Target, a helix-turn-helix type 11 domain-containing protein from Eubacteriales Family XIII. Incertae Sedis: MIEELIKKFNLSSREIVLVNMLDNATKEHPVTREDIMRTFSVCDRTGRGMIEDLREKGVRVNGTSKDKGYWLIRTQKELDCFLRDYLSKSNTMRRRAENMKYQGEDRQVNLFELL

Starting antibody Fv, numbered sequentially along each chain: VH: EVQLQQSGPELVQPGASVKISCKTSGYSYSTPYIHWVKQSHGKSLEWIGGILLNSGSTSYKQSFKDKATLTVDKSSSTAYMELNSLTSEDSAVYYCATPLFAYWGQGTLVTVSA VL: DILLTQSPAILSVSPGERVSFSCRASQSVSDVIHWFQQRINGSPRLLIEYSNELASGIPSRFSGSGSGTDFTLTINSVESEDIADYYCQQLYLYPYTFGSGTKLEIK

The predicted pose of the binder on its target:
């Protein structure tokens, strides 16, 4: 129930409106970035930030960079799939940062330890 | 300037259907979500539902699910509401509105009479 | 559905007076209350967002307050152009609902 979600995560007023929109959305009919920009009169960066703020609080918001928009994760399978993709991107960024740091030097960091 | 232009008044027989249009225009004519609101004479405002212009996704107040059908023509930035099986209780002014109800159309009077 | 009760149904005041409109929710709606003005033969006009944020283009004589279940719209010095009906709305949970309205009359 959305009300339980609002209270559990102590959502701000604008986050409350956003999660109500997300609850009505599906993968086929998502809340798009444009929907967020127009609804809240914000730029794209701020709108994407609102979604990331929800995720930071622990709200299970689906939608990757390849998707047209956002909707709520409703099943454990959906969560596992989203987190696998999300964490894969994080690991890639970490790997690239390490490569930049060591620019041609011996790597001291064992990739096993990054897991 | 954002503007919502609704179709004109309708006088219809009981049992008929009516389709009301809401065209967005102005400096930001692509509105992602259009709400529909009913106002009966001397009564308060009642949210009917809404539709995302881009995807056509809809939400309805439960009491309107069998009464109203929301659609969109994306190419013309126009939202539509069809009311079916009209009765005298459906006589009202119907508004469209942007997200957070910041801008409203001028209203469409629907009168159902014999 | 969340019921919003507005009282009184009619307020009658003289120009320049301070007036307050009451809106009470049947359950907590946090601060997700908007206020609207509707003049005769006009469309609703957004005045206040999120209980206390003045909407763009609205005169500073309008203000809002409250959180939870009890909310207030205030006009600190009523002008003749303020003759209208005033509505509160909650956007806390679907379906969105409106209050019954308060009519402002000027003596």
């Amino acid at each position: 129930m959305i009300e339980e979600l609002i209270k559990k995560f102590n959502l701000s007023s604008r986050e409350i409106v956003l999660v109500n929109m997300l609850d009505n959305a599906t993968k086929e009919h998502p809340v798009t970035r444009e929907d967020i920009m127009r609804t809240f009169s914000v730029c794209d960066r701020t709108g994407r930030g609102m979604i990331e703020d929800l995720r930071e609080k622990g709200v299970r918001v689906n939608g990757t960079s390849k998707d047209k928009g956002y909707w709520l994760i409703r099943t454990q399978k959906e969560l596992d799939c989203f987190l696998r993709d999300y964490l894969s991107k994080s690991n890639t960024m970490r790997r690239r940062a390490e490569n930049m740091k060591y620019q041609g030097e011996d790597r001291q960091v064992n990739l096993f330890e990054l897991l | 300037e954002v503007q919502l232009q609704q179709s004109g008044p309708e006088l219809v027989q009981p049992g008929a259907s009516v389709k009301i249009s809401c065209k967005t225009s102005g400096y930001s004519y692509s509105t992602p979500y259009i709400h529909w609101v009913k106002q009966s004479h001397g009564k308060s405002l009642e949210w009917i539902g809404g539709i995302l212009l881009n995807s056509g996704s809809t939400s309805y107040k439960q009491s309107f699910k069998d009464k109203a059908t929301l659609t969109v023509d994306k190419s013309s930035s126009t939202a539509y509401m069809e009311l079916n099986s009209l009765t005298s209780e459906d006589s009202a002014v119907y508004y469209c509105a942007t997200p957070l109800f910041a801008y409203w159309g001028q209203g469409t009077l629907v009168t159902v009479s014999a | 559905d969340i019921l919003l009760t507005q009282s009184p149904a009619i307020l009658s005041v003289s120009p320049g007076e301070r007036v307050s409109f009451s809106c009470r929710a049947s359950q907590s709606v946090s601060d997700v209350i908007h206020w609207f003005q509707q003049r005769i033969n006009g469309s609703p006009r957004l005045l206040i967002e999120y209980s206390n944020e003045l909407a763009s283009g609205i005169p500073s004589r309008f203000s809002g307050s409250g959180s939870g279940t009890d909310f207030t719209l205030t006009i600190n010095s009523v002008e003749s152009e303020d003759i209208a009906d005033y509505y509160c709305q909650q956007l806390y949970l679907y379906p969105y609902t409106f209050g019954s309205g308060t009519k402002l009359e000027i003596k």

All structures and outcomes here are computed predictions, and none has been tested by experiment.

## Design 1: VL Y50→Q + Y92→M

In the starting Fv, our first template, VL Y50 packs against target S13 and R14. VL Y92 rests on target E3, I6 and I16, and its backbone hydrogen-bonds to N20. With both replaced, this is likely a far poorer binder than the template. No reliable pose emerges. Losing broad aromatic surfaces is a plausible cause, but we cannot divide the blame between the mutations.

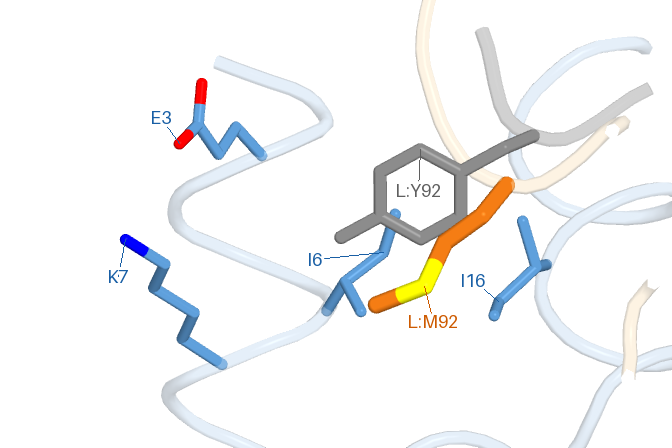
VL Y92→M near target E3, I6, K7 and I16, with the old side chain gray, the new one orange and target residues blue. Here and below, any dashes link polar atoms that lie close in one sampled model; only those that persist from model to model count as bonds in the text.

## Design 2: VL Y50→T

Here only the tyrosine on target S13 and R14 changes. The variant is predicted to be a much weaker binder than the template. Threonine still reaches S13 but not R14. Although the VH S30 backbone gains a hydrogen bond to target R38, VL E53 loses its salt bridge to R14 and VH L100 leaves target T39. The ring probably supports the long arginine side chain, holding it in place for the salt bridge.

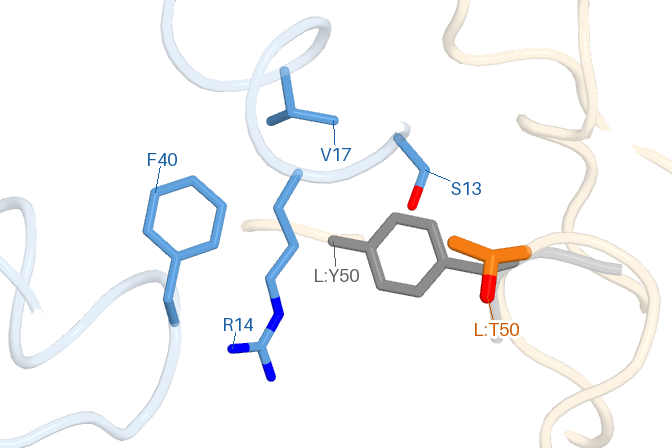
VL Y50→T with target S13, R14, V17 and F40.

## Design 3: VH N54→R + VL Y50→L

VH N54, in CDR-H2, only grazes target T32, while VL Y50 lies on target S13 and R14. The bottom line is much poorer predicted binding, with no dependable pose. Leucine is hydrophobic but lacks a flat aromatic face, which may matter beside R14. The new arginine could also contribute.

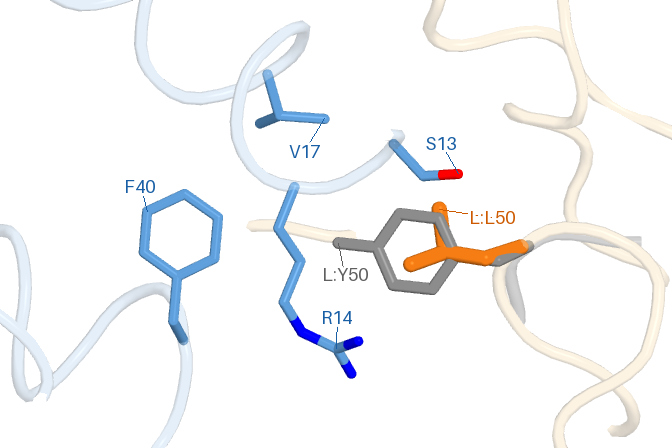
VL Y50→L with target S13, R14, V17 and F40.

## Design 4: VH G56→D

This CDR-H2 glycine makes no consistent contact with the target. The variant is expected to perform on par with the template, which stays unchanged. Aspartate brushes target H29, and VH S57 gains a hydrogen bond to the backbone of target N24. The position probably has room for a charge because it lies at the rim. Note that an added hydrogen bond need not improve a design.

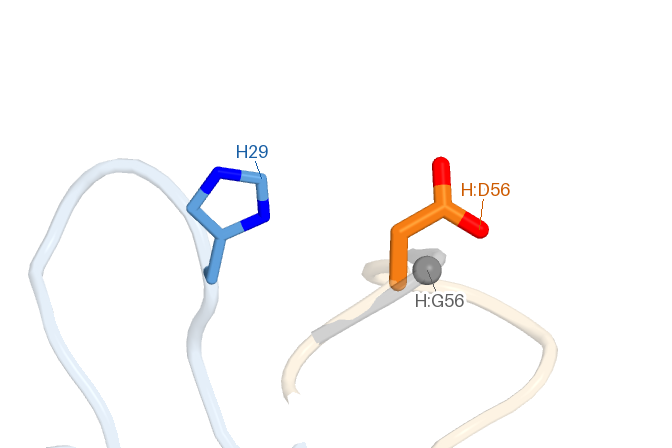
VH G56→D beside target H29.

## Design 5: VH P32→A + S59→V

VH P32, in CDR-H1, packs against target D35 and R38, and VH S59, in CDR-H2, just reaches target N24. The pair gives what is likely a better binder, and it becomes the template.

A32 sits on target D35 and T39, and V59 packs against N24. VH Y33 now contacts target M21 and hydrogen-bonds to N24, as does the VH T58 backbone, while VL L93 lets go of target I2. Valine may supply packing surface that serine lacked, and alanine may let its loop settle differently. Neither mutation can be credited alone.

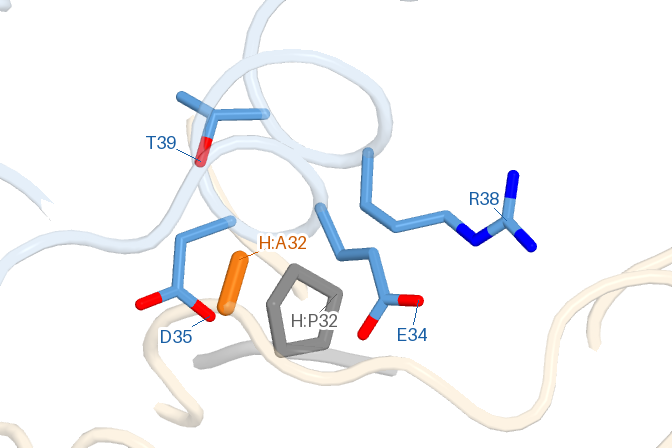
VH P32→A with target E34, D35, R38 and T39.

## Design 6: VL S30→T

This CDR-L1 serine makes only glancing contact with target I16. The threonine variant is predicted to be a far weaker binder than the template. Contact with I16 stays marginal, VH Y29 picks up target R38, and VH Y33 loses its hydrogen bond to target N24. These changes do not readily explain so large an effect from one methyl group.

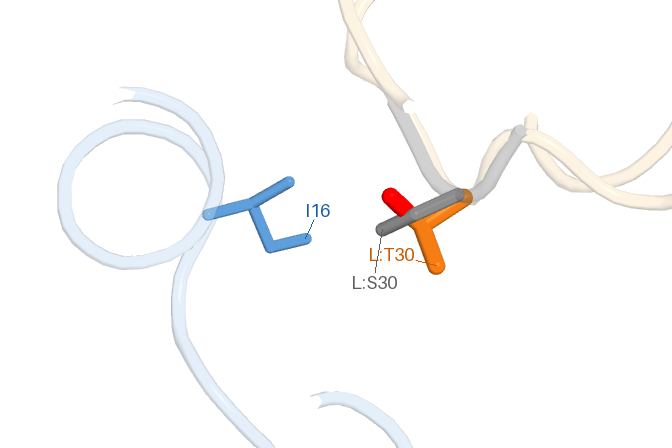
VL S30→T beside target I16.

## Design 7: VH S28→M + VL L93→E

VH S28 skims target R38, and VL L93, in CDR-L3, packs against target E3. The net result is much poorer predicted binding. M28 finds no lasting contact, E93 puts a negative charge beside E3, and VL Q27 loses its hydrogen bond to that same glutamate. Charge repulsion is the likely reason, although the methionine is not tested separately.

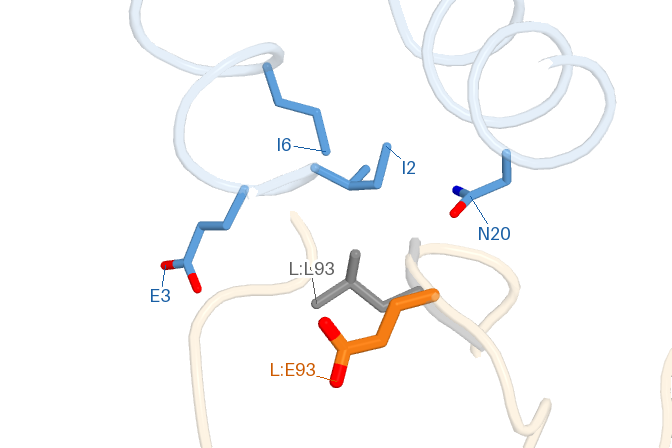
VL L93→E with target I2, E3, I6 and N20.

## Design 8: VH Y33→W

VH Y33 packs on target M21 and hydrogen-bonds to target N24. The variant is expected to perform worse than the template. Tryptophan keeps the M21 contact, but the bonds to N24 from this position and from VH T58 disappear, as does VH S57 packing on target H29. New contacts, VH Y29 with target R38 and VL Y94 with N24, apparently do not compensate. The site seems to need the tyrosine hydroxyl as well as a ring.

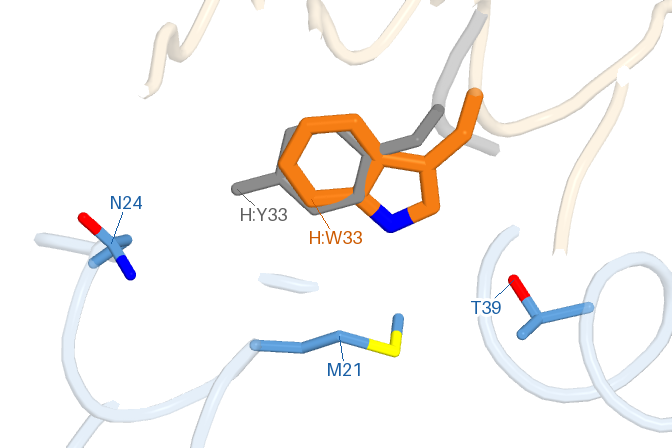
VH Y33→W with target M21, N24 and T39.

## Design 9: VL Y94→L

This CDR-L3 tyrosine lies against target N20. With leucine there, the Fv is likely a far poorer binder than the template. L94 only grazes target N20 and N24. VL L93 regains target I2, but VH Y33 loses its hold on target M21 and N24, and VH T58 its bond to N24. The ring may therefore brace the neighboring VH contacts besides making its own.

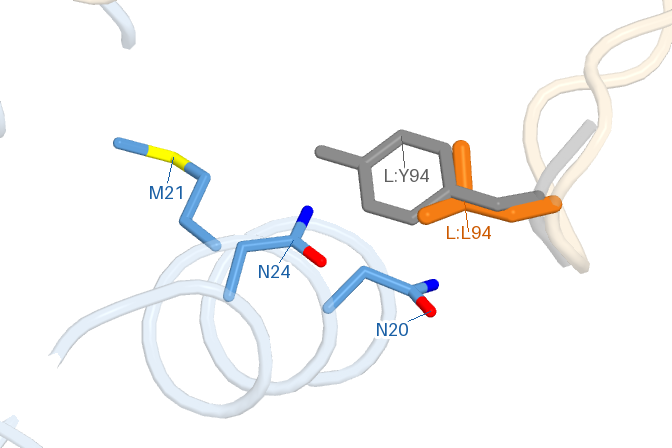
VL Y94→L with target N20, M21 and N24.

## Design 10: VH L52→Y + VL Y50→V

VH L52 packs against target D35, and VL Y50 against target S13 and R14. The variant is predicted to be a much weaker binder than the template, and it cannot be placed on the target with confidence. Tyrosine may crowd D35, but the result also fits a pattern: glutamine, threonine, leucine and valine at VL 50 all appear in designs that fare badly. Only threonine isolates that position.

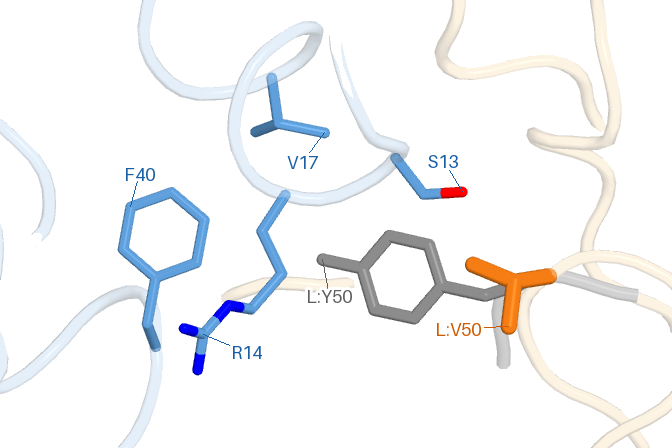
VL Y50→V with target S13, R14, V17 and F40.

## Design 11: VH P99→N + VL V32→L

VH P99, in CDR-H3, rests on target T39, and VL V32 on target S13 and I16. Overall, computed binding is much poorer.

N99 makes no stable contact, L32 keeps both partners, and the pose shifts. VH T31, VH Y33 and VL Y50 gain packing on target V31, N24 and V17, respectively, while VH A32, Y33 and S55 lose packing on target D35, packing on M21 and a backbone bond to H29. A looser CDR-H3 or the longer leucine could each displace the Fv.

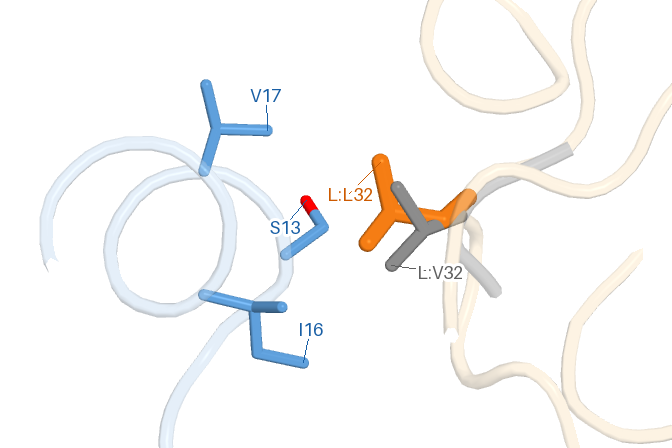
VL V32→L with target S13, I16 and V17.

## Design 12: VH L53→M

This CDR-H2 leucine has no persistent contact with the target. The variant is expected to perform better than the template, and it becomes the new template. Methionine makes no steady contact either, so the contacts do not explain the gain. An indirect effect on the loop is possible.

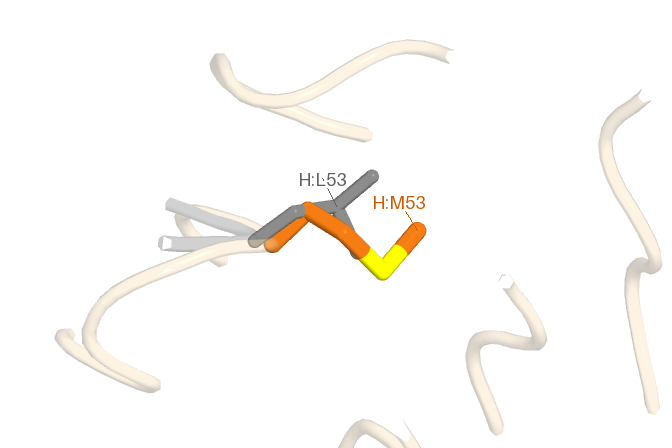
VH L53→M, with no target residue near enough to draw.

## Design 13: VH V59→M + VL Y92→T

VH V59 packs on target N24. VL Y92 covers target E3, I6 and I16 and bonds to N20 through its backbone. The double mutant is likely a far poorer binder than the template.

M59 still meets N24, though VH T58 loses its bond there. T92 keeps the backbone bond but none of the packing. Gains by VH Y29, VH L100 and VL S30, on target R38, V17 and S13, seem insufficient. Uncovering the isoleucines is probably costly, though M59 may share the blame.

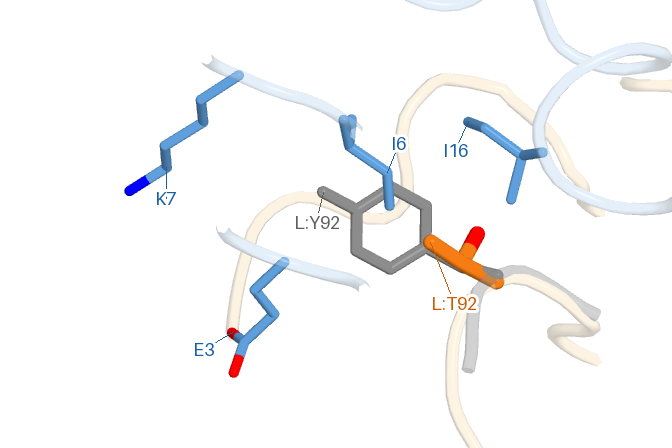
VL Y92→T with target E3, I6, K7 and I16.

## Design 14: VH Y29→G + T31→V

Both CDR-H1 residues lightly touch target R38, and T31 also grazes target D35. The variant is predicted to bind about as well as the template, which we keep. G29 brushes target E34 and R38, V31 brushes R38, and the VH S30 backbone gains a hydrogen bond to E34. Unlike the tyrosines that pack firmly, VH Y29 appears dispensable.

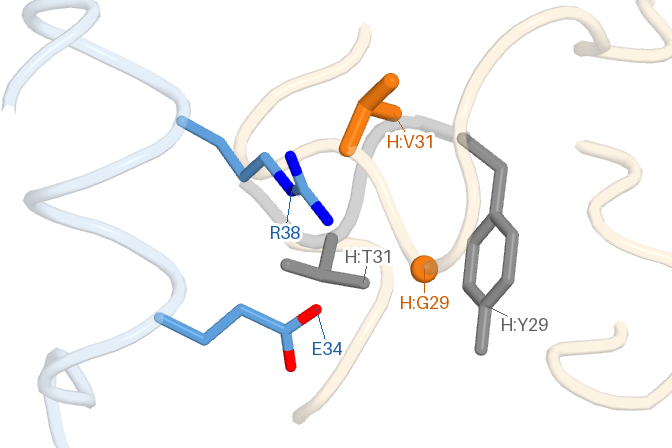
VH Y29→G + T31→V near target E34 and R38, with the old binder laid onto the new pose.

## Design 15: VH A32→H + VL L91→Q

VH A32 packs against target D35, while VL L91 lightly touches target I16, V17 and N20. The upshot is much poorer predicted binding, without a credible pose. Histidine may be too bulky where proline and alanine fit, or glutamine too polar beside I16 and V17. We cannot tell which.

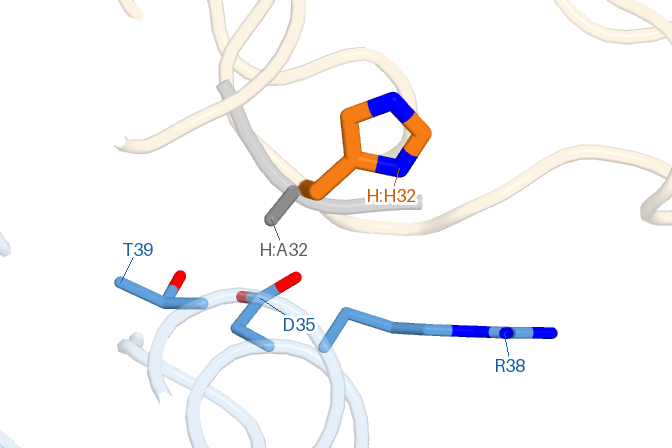
VH A32→H with target D35, R38 and T39.

## Design 16: VH S55→N + V59→S

VH S55 packs on target H29 and hydrogen-bonds to it through the backbone, and VH V59 packs on target N24. The variant is expected to perform far worse than the template.

N55 keeps only the packing, and S59 has no steady contact. Also gone are the VH Y33 and T58 contacts with target M21 and N24 that arrived in design 5. This suggests that valine supports them, though the asparagine clouds the comparison.

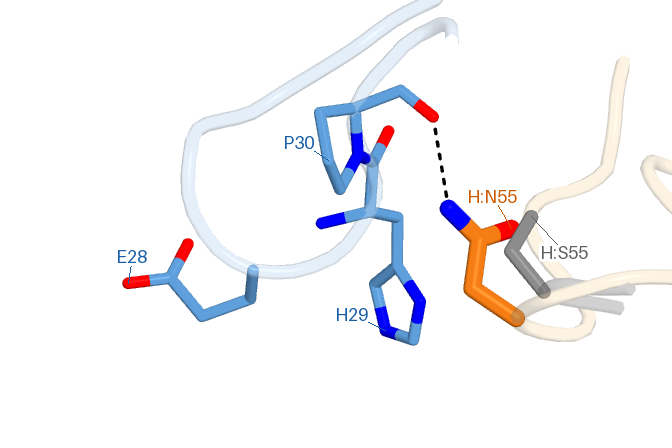
VH S55→N with target E28, H29 and P30.

## Design 17: VH S55→G

Now the serine on target H29 changes alone, giving what is likely a poorer binder than the template. Glycine keeps the backbone hydrogen bond but loses the packing. Serine probably suits this site because it allows both, whereas the glycine and asparagine designs each retain only one.

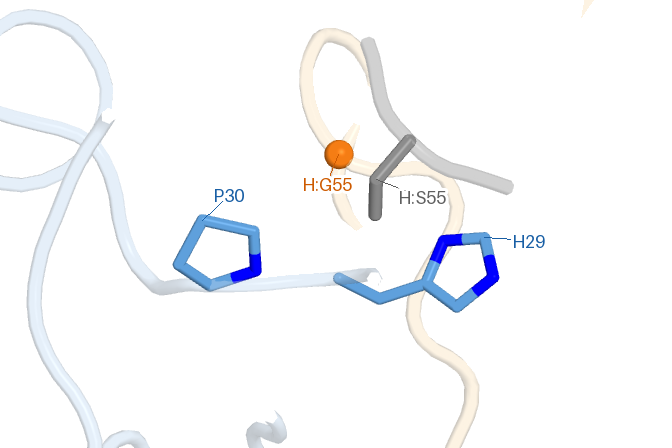
VH S55→G with target H29 and P30.

## What the target wants

The best is design 12, which carries VH P32→A + L53→M + S59→V and is predicted to bind far better than the starting Fv, with a confidently modelled interface.

Its sequence: VH: EVQLQQSGPELVQPGASVKISCKTSGYSYSTAYIHWVKQSHGKSLEWIGGILMNSGSTVYKQSFKDKATLTVDKSSSTAYMELNSLTSEDSAVYYCATPLFAYWGQGTLVTVSA VL: DILLTQSPAILSVSPGERVSFSCRASQSVSDVIHWFQQRINGSPRLLIEYSNELASGIPSRFSGSGSGTDFTLTINSVESEDIADYYCQQLYLYPYTFGSGTKLEIK

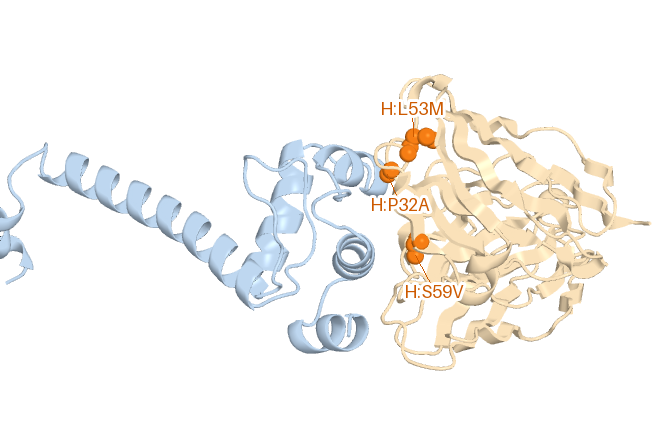
The final complex, with the target pale blue, the binder pale orange and side chains that differ from the start as orange spheres.

On the VL side, the predictions favor tyrosines: Y50 against target S13 and R14, beside the salt bridge from E53; Y94 against target N20; and, on evidence from paired mutations, Y92 over target E3, I6 and I16. Near target E3 they favor uncharged partners, VL L93 for packing and Q27 for hydrogen bonding.

On the VH side, they favor Y33 spanning target M21 and N24, with V59 and the T58 backbone also on N24, and small serines at 55 and 57 against target H29. The best design also has a compact A32 on target D35, P99 and L100 on target T39, and S28 bonded to target R38. VH M53 is preferred for reasons the contacts do not reveal.

The predictions argue against shrinking the VL tyrosines, putting tryptophan at VH 33 or glycine at VH 55, enlarging VL S30, and placing an acid near target E3. The most room for change appears at the rim, at VH 29, 31 and 56.